# Edits to an antibody Fv against a DUF4314 domain-containing protein

The starting design is an antibody Fv that sits mostly on the loops of a DUF4314 domain-containing protein from Bacillota. All structures and binding outcomes here are computed, not measured.

Target: MNLNIERIKEKYPVGTRIKLKYMDDDYAVPSGTCGAVDFVDDEGQIHMLWDNGRTLALIDGLDDFEIIDIEKGIKI

Starting design: VH: EVTLKESGPALVKPTQTLTLTCTFSGFSFSAPRVGVGWIRQPPGKALEWLANIYSGGAKTYNPSLKNRLTISKDTSKNQVVLTMTNMDPVDTATYYCARIVSGLIDVWGQGTMVTVSS VL: DIQMTQSPSSLSASVGDRVTITCLASEDIDNLLAWYQQKPGKAPKLLIYAADKLESGVPSRFSGSGSGTDYTLTISSLQPEDFATYYCQQFFKYPFTFGGGTKVEIK

Predicted structure:
């Protein structure tokens, strides 16, 4: 397992709440959508359960998003 | 140019396990949100999605067939493998592999016909 | 699961006719719908993606429209090479599901 991918898995554990700011994809989830991390795969893609029912994965370093509700909904 | 080609047996006996290999070229399997999927079509019938695998190993299966399907990849060989257990004559179909980008199937292989009979 | 209901299941039309095929999703799919053409003995080919976007190399007589749950493929002037079966598919969420197909027969 790549050490960079291990760091992504540590940063985004299952259940981490995310707010999307911008997704670089032709079929992007709308900006402002919230969701929870489902899991991080072996290429470091962050698979999501978006609150709108979508599941399209996030790419750390490509898409723009922020962790919310780490403990009380305060951004870090 | 993106290409995908299916390979495997043309004939399988009932209860046997089918193993199909998709060999692909012309795209990076490590690109964002790229996967390879399998779709089948019984003769004269509609298309049925079976499974996807993404470059990072994330897998999704048709829930109606989940207990019978296994999908895996060998990135070094540009291959994706589908295994389907307990084959039955109703599983007779053309099996396609295809490229998936953010859920869209955009390039199909030519398909391979699999007949299940005694 | 999102069910895709396609109609009609088959149709016959003359060369030059305007042909309309519909696809109804059981829930809103936010235009994340594709249309495929399949000629006998061949693999499907992508025609339209994201409901209304024409794939490169597809003739301009093909167009897609719709939103929400109701989507339409239109062939503005049917040609002999358009004899095929057409499928819609949603790619909004898993499992990604297909319509039952529409067989278009010429003459």
């Amino acid at each position: 397992m790549n050490l960079n991918i291990e760091r992504i898995k540590e940063k985004y554990p299952v259940g981490t709440r995310i707010k999307l700011k911008y997704m670089d994809d032709d079929y992007a989830v709308p900006s402002g959508t919230c969701g929870a991390v489902d899991f991080v795969d072996d290429e470091g893609q962050i698979h999501m359960l978006w609150d709108n029912g979508r599941t399209l994965a996030l790419i750390d370093g490509l898409d723009d998003f922020e962790i919310i509700d780490i403990e009380k909904g305060i951004k870090i | 140019e993106v290409t995908l080609k299916e390979s495997g047996p043309a004939l399988v006996k009932p209860t046997q396990t089918l193993t199909l290999t998709c060999t692909f070229s012309g795209f990076s399997f490590s690109a964002p949100r790229v996967g390879v999927g399998w779709i089948r079509q019984p003769p004269g019938k509609a298309l049925e999605w079976l499974a996807n695998i993404y470059s990072g190993g994330a897998k999704t299966y048709n829930p109606s067939l989940k207990n019978r399907l296994t999908i895996s990849k060998d990135t070094s060989k540009n291959q994706v493998v589908l295994t389907m257990t307990n084959m039955d004559p109703v599983d007779t179909a053309t099996y396609y592999c295809a490229r998936i980008v953010s859920g869209l199937i955009d390039v199909w292989g030519q398909g391979t016909m699999v007949t299940v009979s005694s | 699961d999102i069910q895709m209901t396609q109609s009609p299941s088959s149709l016959s039309a003359s060369v030059g006719d305007r042909v309309t095929i519909t696809c109804l999703a059981s829930e809103d799919i936010d235009n994340l719908l594709a249309w495929y053409q399949q000629k006998p003995g061949k693999a499907p080919k992508l025609l339209i993606y994201a409901a209304d976007k024409l794939e490169s190399g597809v003739p301009s007589r093909f167009s897609g429209s719709g939103s929400g749950t109701d989507y339409t493929l239109t062939i503005s002037s049917l040609q002999p090479e358009d004899f095929a079966t057409y499928y819609c598919q949603q790619f909004f969420k898993y499992p990604f599901t297909f319509g039952g197909g529409t067989k278009v027969e010429i003459k």

Numbering is sequential along each chain. Binder residues are marked heavy or light, and unmarked residues belong to the target.

Heavy Arg33 forms salt bridges with Asp25 and Asp63, and heavy Ser102 hydrogen-bonds to Asp25. In CDR-H2, heavy Gly56 makes a backbone-to-backbone hydrogen bond with Asp42, while heavy Ala58 rests on the strand residues Phe39 and His47. Heavy Leu104 and several light-chain residues gather around Tyr27.

## Heavy Phe29 to Leu, heavy Gly35 to Glu

Once these CDR-H1 edits are introduced, the Fv is predicted to bind more tightly. Neither position holds a steady target contact before or after. Elsewhere, heavy Tyr54 settles against Gln45 and His47, and heavy Ser55 loses its hydrogen bond to Gln45. The benefit may be indirect, through loop shape. The variant becomes the incumbent, the design on which further edits are made.

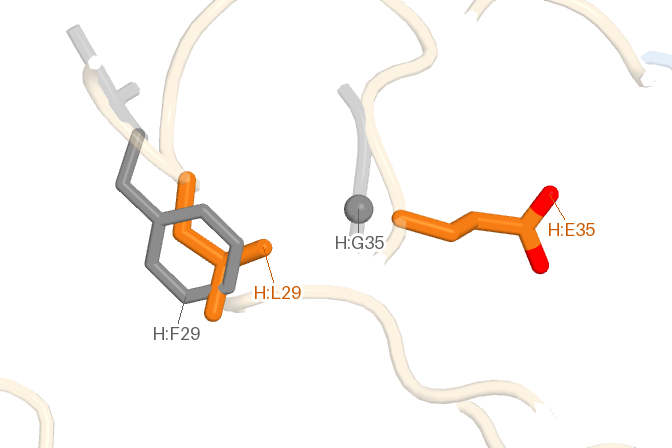
Heavy Phe29 to Leu and Gly35 to Glu, old side chains gray and new orange, with no target residue (otherwise blue) close enough to draw. These views use one predicted model apiece and draw its polar contacts as dashes; the text follows the consensus of the predictions, so the two can differ.

## Heavy Ser55 to Lys, heavy Gly56 to Tyr

Per the model, binding after these edits moves sharply downward. In the incumbent, heavy Ser55 grazes Glu43 and Gln45, and heavy Gly56 bonds to the Asp42 backbone. The variant cannot be placed reliably, so crowding at this close approach is only a possible cause.

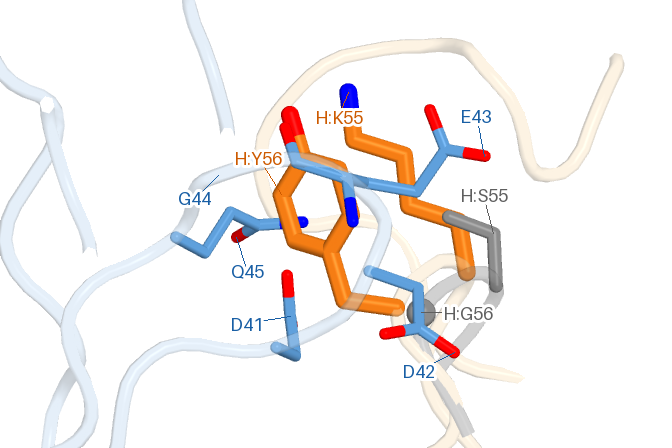
Heavy Ser55 to Lys and Gly56 to Tyr, laid onto the earlier pose beside Asp42 and Glu43.

## Heavy Ser30 to Lys, heavy Gly56 to Asn

This variant's predicted grip is far looser than before. Heavy Ser30 only brushes Glu43 beforehand, whereas heavy Gly56 holds Asp42. No dependable pose emerges, but a second setback involving the glycine casts suspicion on its replacement.

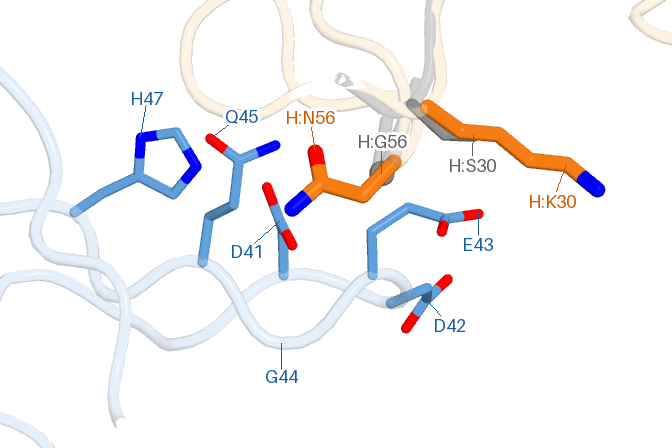
Heavy Ser30 to Lys and Gly56 to Asn, laid onto the earlier pose near Asp42, Glu43 and His47.

## Heavy Ser102 to Met, light Phe92 to Gln

With both edits introduced, the Fv becomes a much weaker binder in the model. The serine bonds to Asp25 and lies against Tyr27 and Leu56, and the phenylalanine leans on Arg54. Methionine lacks the hydroxyl and glutamine the ring; with the new pose uncertain, either loss could be responsible.

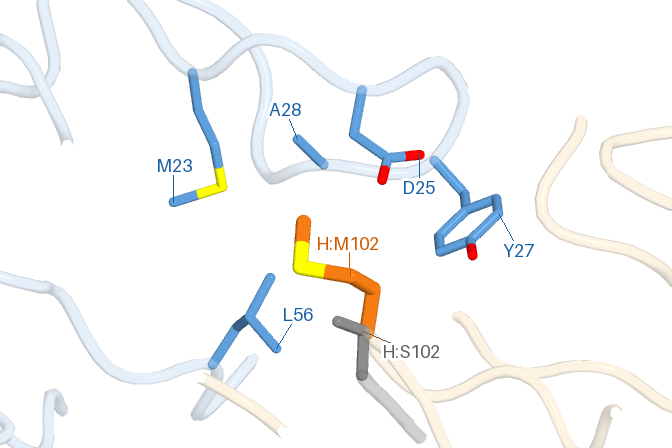
Heavy Ser102 to Met, with Asp25, Tyr27 and Leu56.

## Heavy Ser55 to Gly

Computed binding after this edit moves upward. The serine skims Glu43 and Gln45, and the glycine only Glu43. Neighbouring heavy Gly56 gains a backbone hydrogen bond to Glu43, while light Lys93 leaves Gly53. Glycine's flexibility may help CDR-H2 fit the acidic loop. The edit is carried forward.

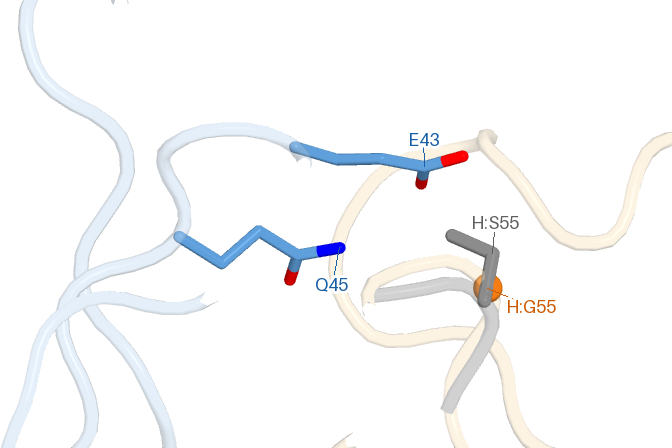
Heavy Ser55 to Gly, with Glu43 and Gln45.

## Heavy Arg33 to Tyr, heavy Gly55 to Pro

The variant's modelled grip is much looser than the incumbent's. The arginine pairs with Asp25 and Asp63, bonds to Gln45 and Ala57, and lies along Met23 and Leu56; the glycine scarcely meets Glu43. Tyrosine removes the charge and proline restricts the backbone, but no trustworthy pose shows which matters.

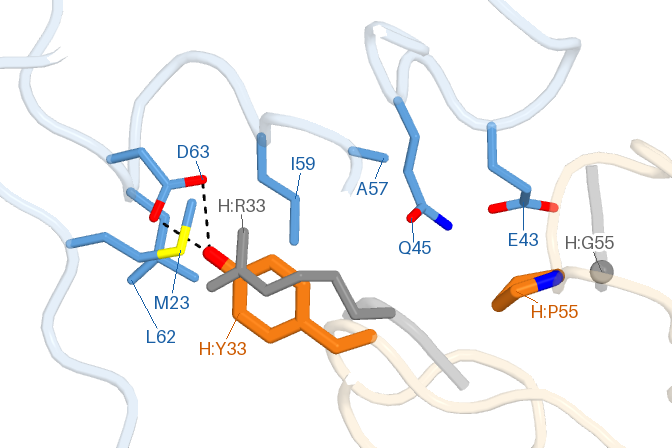
Heavy Arg33 to Tyr and Gly55 to Pro, with Met23, Glu43, Ala57 and Asp63.

## Heavy Ser102 to Gly

Once this glycine is introduced, predicted binding becomes far weaker. The Asp25 hydrogen bond and the packing against Tyr27 and Leu56 give way to glancing contact with Arg54 and Leu56. Heavy Gly56 also loses its Glu43 bond, though light Phe92 reaches Asn52. This lone edit suggests that the hydroxyl is an important partner for Asp25.

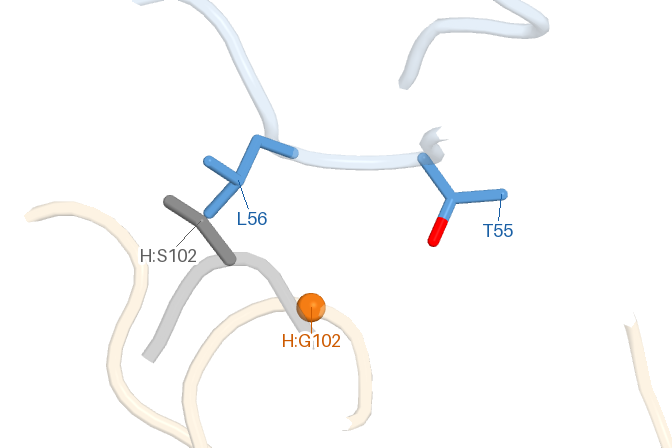
Heavy Ser102 to Gly near Thr55 and Leu56, with the old binder laid onto the new pose.

## Heavy Gly103 to Glu, light Phe91 to Asn

Per the model, binding after this pair rises above the incumbent's. Where glycine has no lasting contact, heavy Glu103 forms a salt bridge with Arg54, hydrogen-bonds to Thr55 and the Leu56 backbone, and rests on Leu56. Light Asn91 keeps the phenylalanine's packing against Tyr27 and adds a hydrogen bond to it.

Light Ala50 also bonds to Tyr27, and light Tyr49 and light Lys53 meet Asp26, although heavy Arg33 and heavy Ser102 lose some packing. Both edits plausibly supply missing polar partners, and both are carried forward.

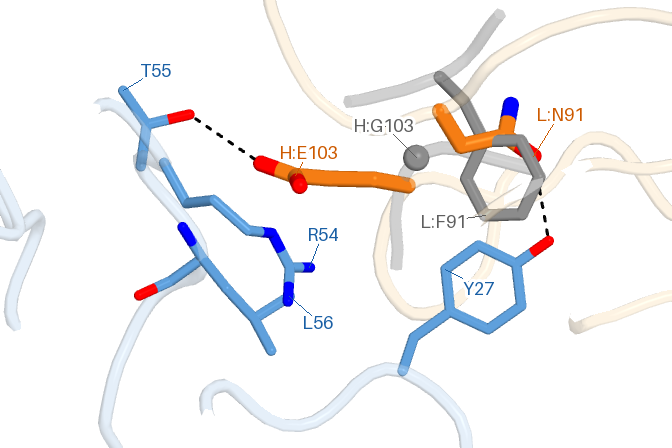
Heavy Gly103 to Glu and light Phe91 to Asn, with Tyr27, Arg54, Thr55 and Leu56.

## Heavy Thr60 to Tyr, heavy Glu103 to Asp

This variant's predicted grip is about as tight as before. The shorter aspartate keeps the Arg54 salt bridge but loses Thr55 and Leu56. Heavy Tyr60 bonds to His47, where threonine has no steady contact. Either the changes offset each other or the salt bridge matters most. The incumbent stays.

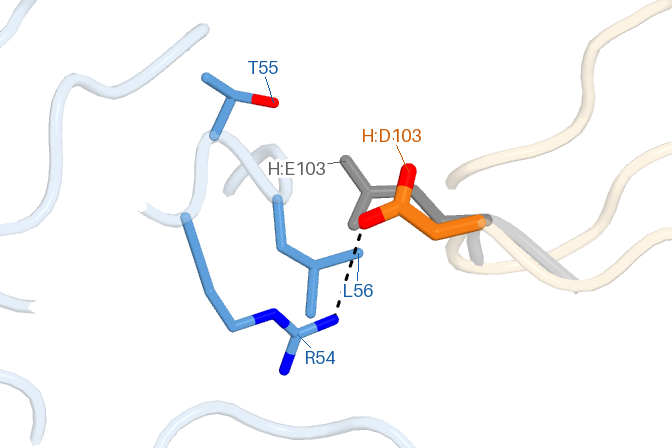
Heavy Glu103 to Asp, with Arg54, Thr55 and Leu56.

## Heavy Leu29 to Phe, light Asn91 to Phe

Once these reversions are introduced, the Fv is expected to bind much more weakly. Heavy residue 29 only grazes Glu43 either way. Light Phe91 still lies against Tyr27, but the hydrogen bonds to it from light positions 91 and 50 vanish, as does light-chain packing against Asp26. This points to the asparagine without excluding an indirect role for the leucine.

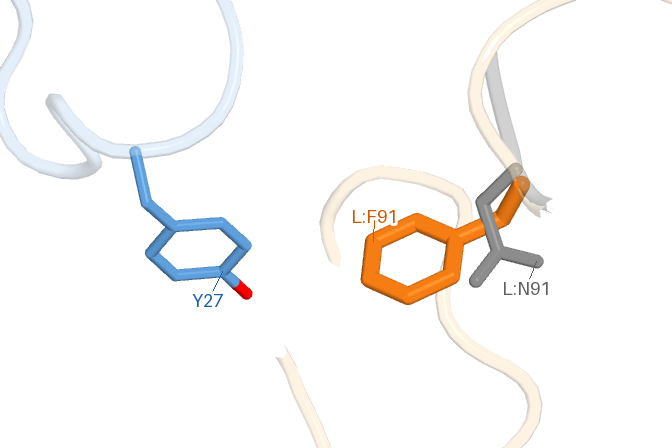
Light Asn91 to Phe, with Tyr27.

## Heavy Leu104 to Phe, light Lys93 to Ser

Modelled binding after these edits falls steeply. Heavy Phe104 contacts Tyr27 as leucine does, and heavy Ser102 regains that ring, but light Asn91 loses its bond to it. Light Ser93 retains little of the lysine's contact with Gly53, and light Lys53 leaves Asp26. The bulkier phenylalanine may disturb the arrangement around Tyr27.

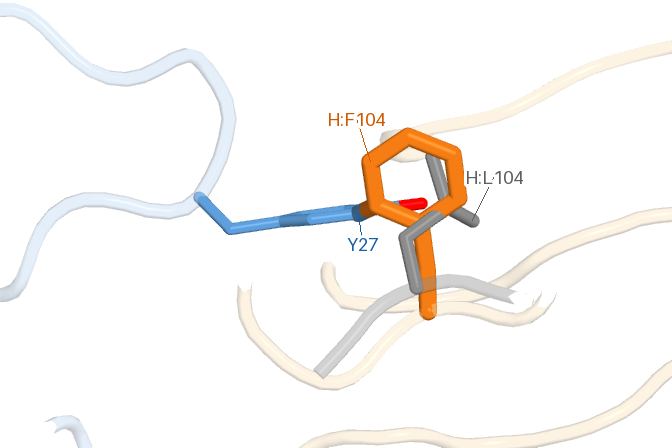
Heavy Leu104 to Phe, with Tyr27.

## Heavy Tyr54 to Phe, heavy Gly56 to Tyr

The variant's computed grip is far looser than before. Heavy residue 54 stays against His47. Heavy Tyr56 trades the glycine's backbone bonds to Asp42 and Glu43 for packing against Phe39, Asp41 and His47, plus a His47 hydrogen bond. Heavy Ala58 loses His47 and heavy Pro32 loses Leu62. The new side-chain contacts apparently cannot replace a close backbone fit.

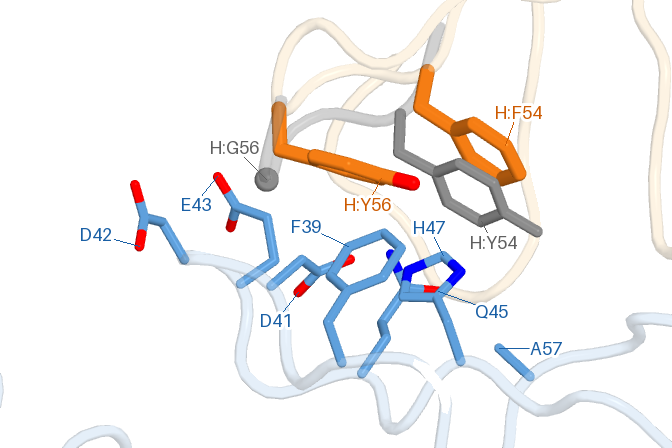
Heavy Tyr54 to Phe and Gly56 to Tyr, with Phe39, Asp41, Asp42 and His47.

## Heavy Arg33 to Ile, heavy Glu103 to Trp

With these edits in place, the Fv becomes a far weaker predicted binder. Hydrophobic side chains replace the salt-bridge partners of Asp25, Asp63 and Arg54. Lost charge pairing is a likely cause, though the pose is too uncertain to confirm it.

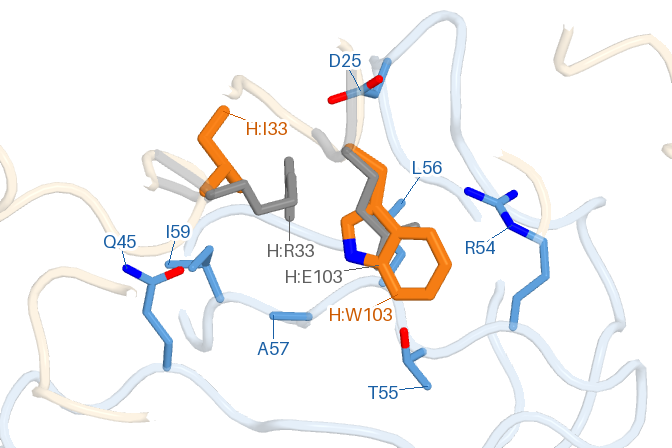
Heavy Arg33 to Ile and Glu103 to Trp, laid onto the earlier pose near Asp25, Arg54 and Leu56.

## Heavy Ser102 to Thr, light Phe92 to Trp

Per the model, binding after this pair moves neither clearly up nor down. Threonine keeps the Asp25 bond and adds packing against Asp25, Tyr27 and Leu56, while tryptophan takes over the Arg54 contact. Perhaps offsetting the gains, heavy Arg33 loses its Asp25 salt bridge and heavy Glu103 its bonds to Thr55 and Leu56. Neither edit is kept.

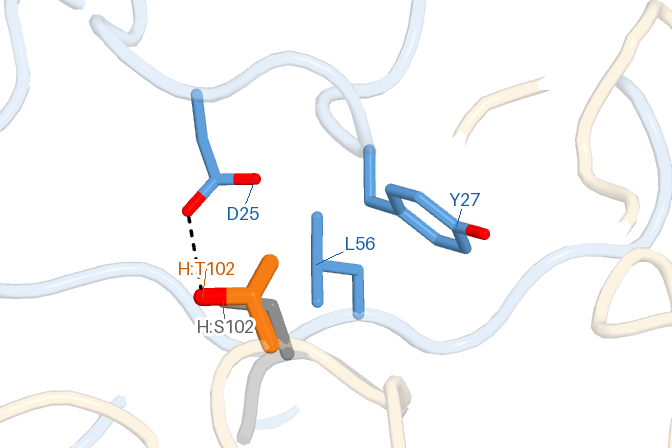
Heavy Ser102 to Thr, with Asp25, Tyr27 and Leu56.

## Heavy Ser30 to Tyr

This variant's expected grip is essentially unchanged. Ring packing replaces the serine's hydrogen bond to Glu43, and heavy Gly56 also loses its Glu43 bond, suggesting that these bonds are replaceable. The incumbent stays.

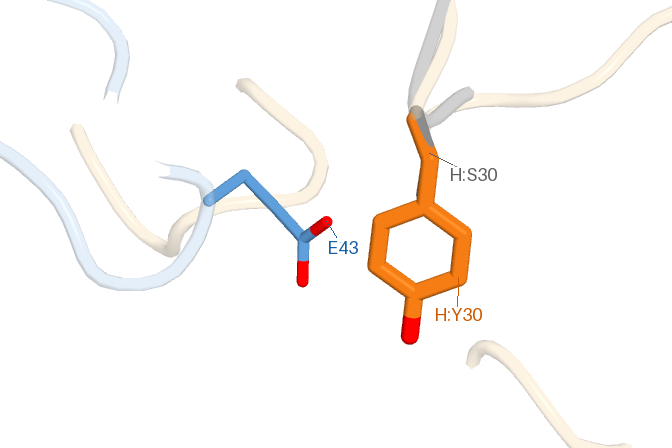
Heavy Ser30 to Tyr, with Glu43.

## Heavy Ser30 to Gly, heavy Tyr54 to Leu

Once both edits are introduced, the Fv is predicted to bind much more weakly. Glycine gives up the serine's Glu43 bond and merely skims Glu43 and Gln45. Leucine still meets His47, but heavy Ala58 loses that residue, heavy Pro32 loses Leu62, and heavy Gly56 loses its Glu43 bond. Either edit may unseat the two loops.

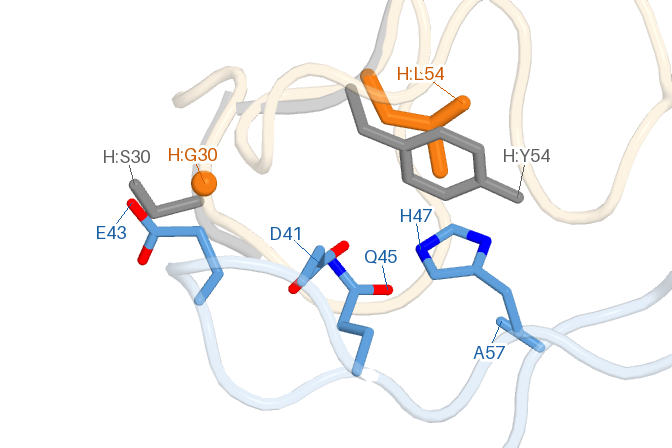
Heavy Ser30 to Gly and Tyr54 to Leu, with Glu43, Gln45 and His47.

## The retained edits and what the target favors

The best design carries heavy Phe29 to Leu, Gly35 to Glu, Ser55 to Gly and Gly103 to Glu, together with light Phe91 to Asn. Its predicted binding is far better than the starting design's, and its interface is modelled with confidence.

Final design: VH: EVTLKESGPALVKPTQTLTLTCTFSGFSLSAPRVEVGWIRQPPGKALEWLANIYGGGAKTYNPSLKNRLTISKDTSKNQVVLTMTNMDPVDTATYYCARIVSELIDVWGQGTMVTVSS VL: DIQMTQSPSSLSASVGDRVTITCLASEDIDNLLAWYQQKPGKAPKLLIYAADKLESGVPSRFSGSGSGTDYTLTISSLQPEDFATYYCQQNFKYPFTFGGGTKVEIK

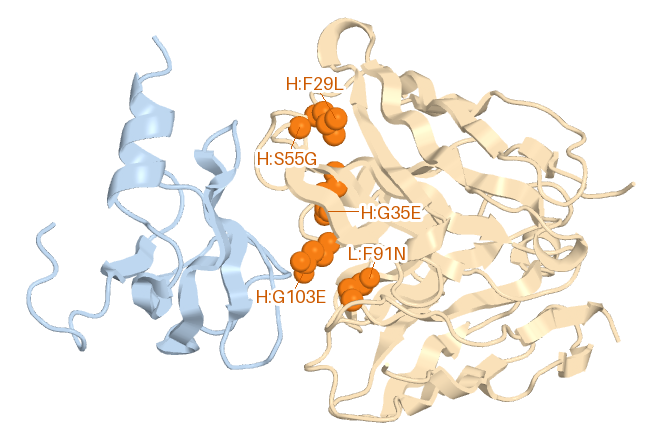
The whole final complex, target pale blue and binder pale orange, with side chains that differ from the start as orange spheres.

The predictions favor complementary charges: arginine at heavy 33 facing Asp25 and Asp63, and an acid at heavy 103 facing Arg54. They favor a small hydroxyl side chain at heavy 102 for Asp25, and leucine at heavy 104 with asparagine at light 91 around Tyr27. Glycines at heavy 55 and 56 suit the Asp42–Glu43 loop, with tyrosine at heavy 54 against His47 and an aromatic ring at light 92 against Arg54.

They disfavor larger residues at heavy 56, loss of the heavy 102 hydroxyl, hydrophobic replacements for the charged residues, and changes that break the hydrogen bonds to Tyr27. Of these preferences, only those at heavy 55 and 102 rest on single edits; the others are inferred from pairs.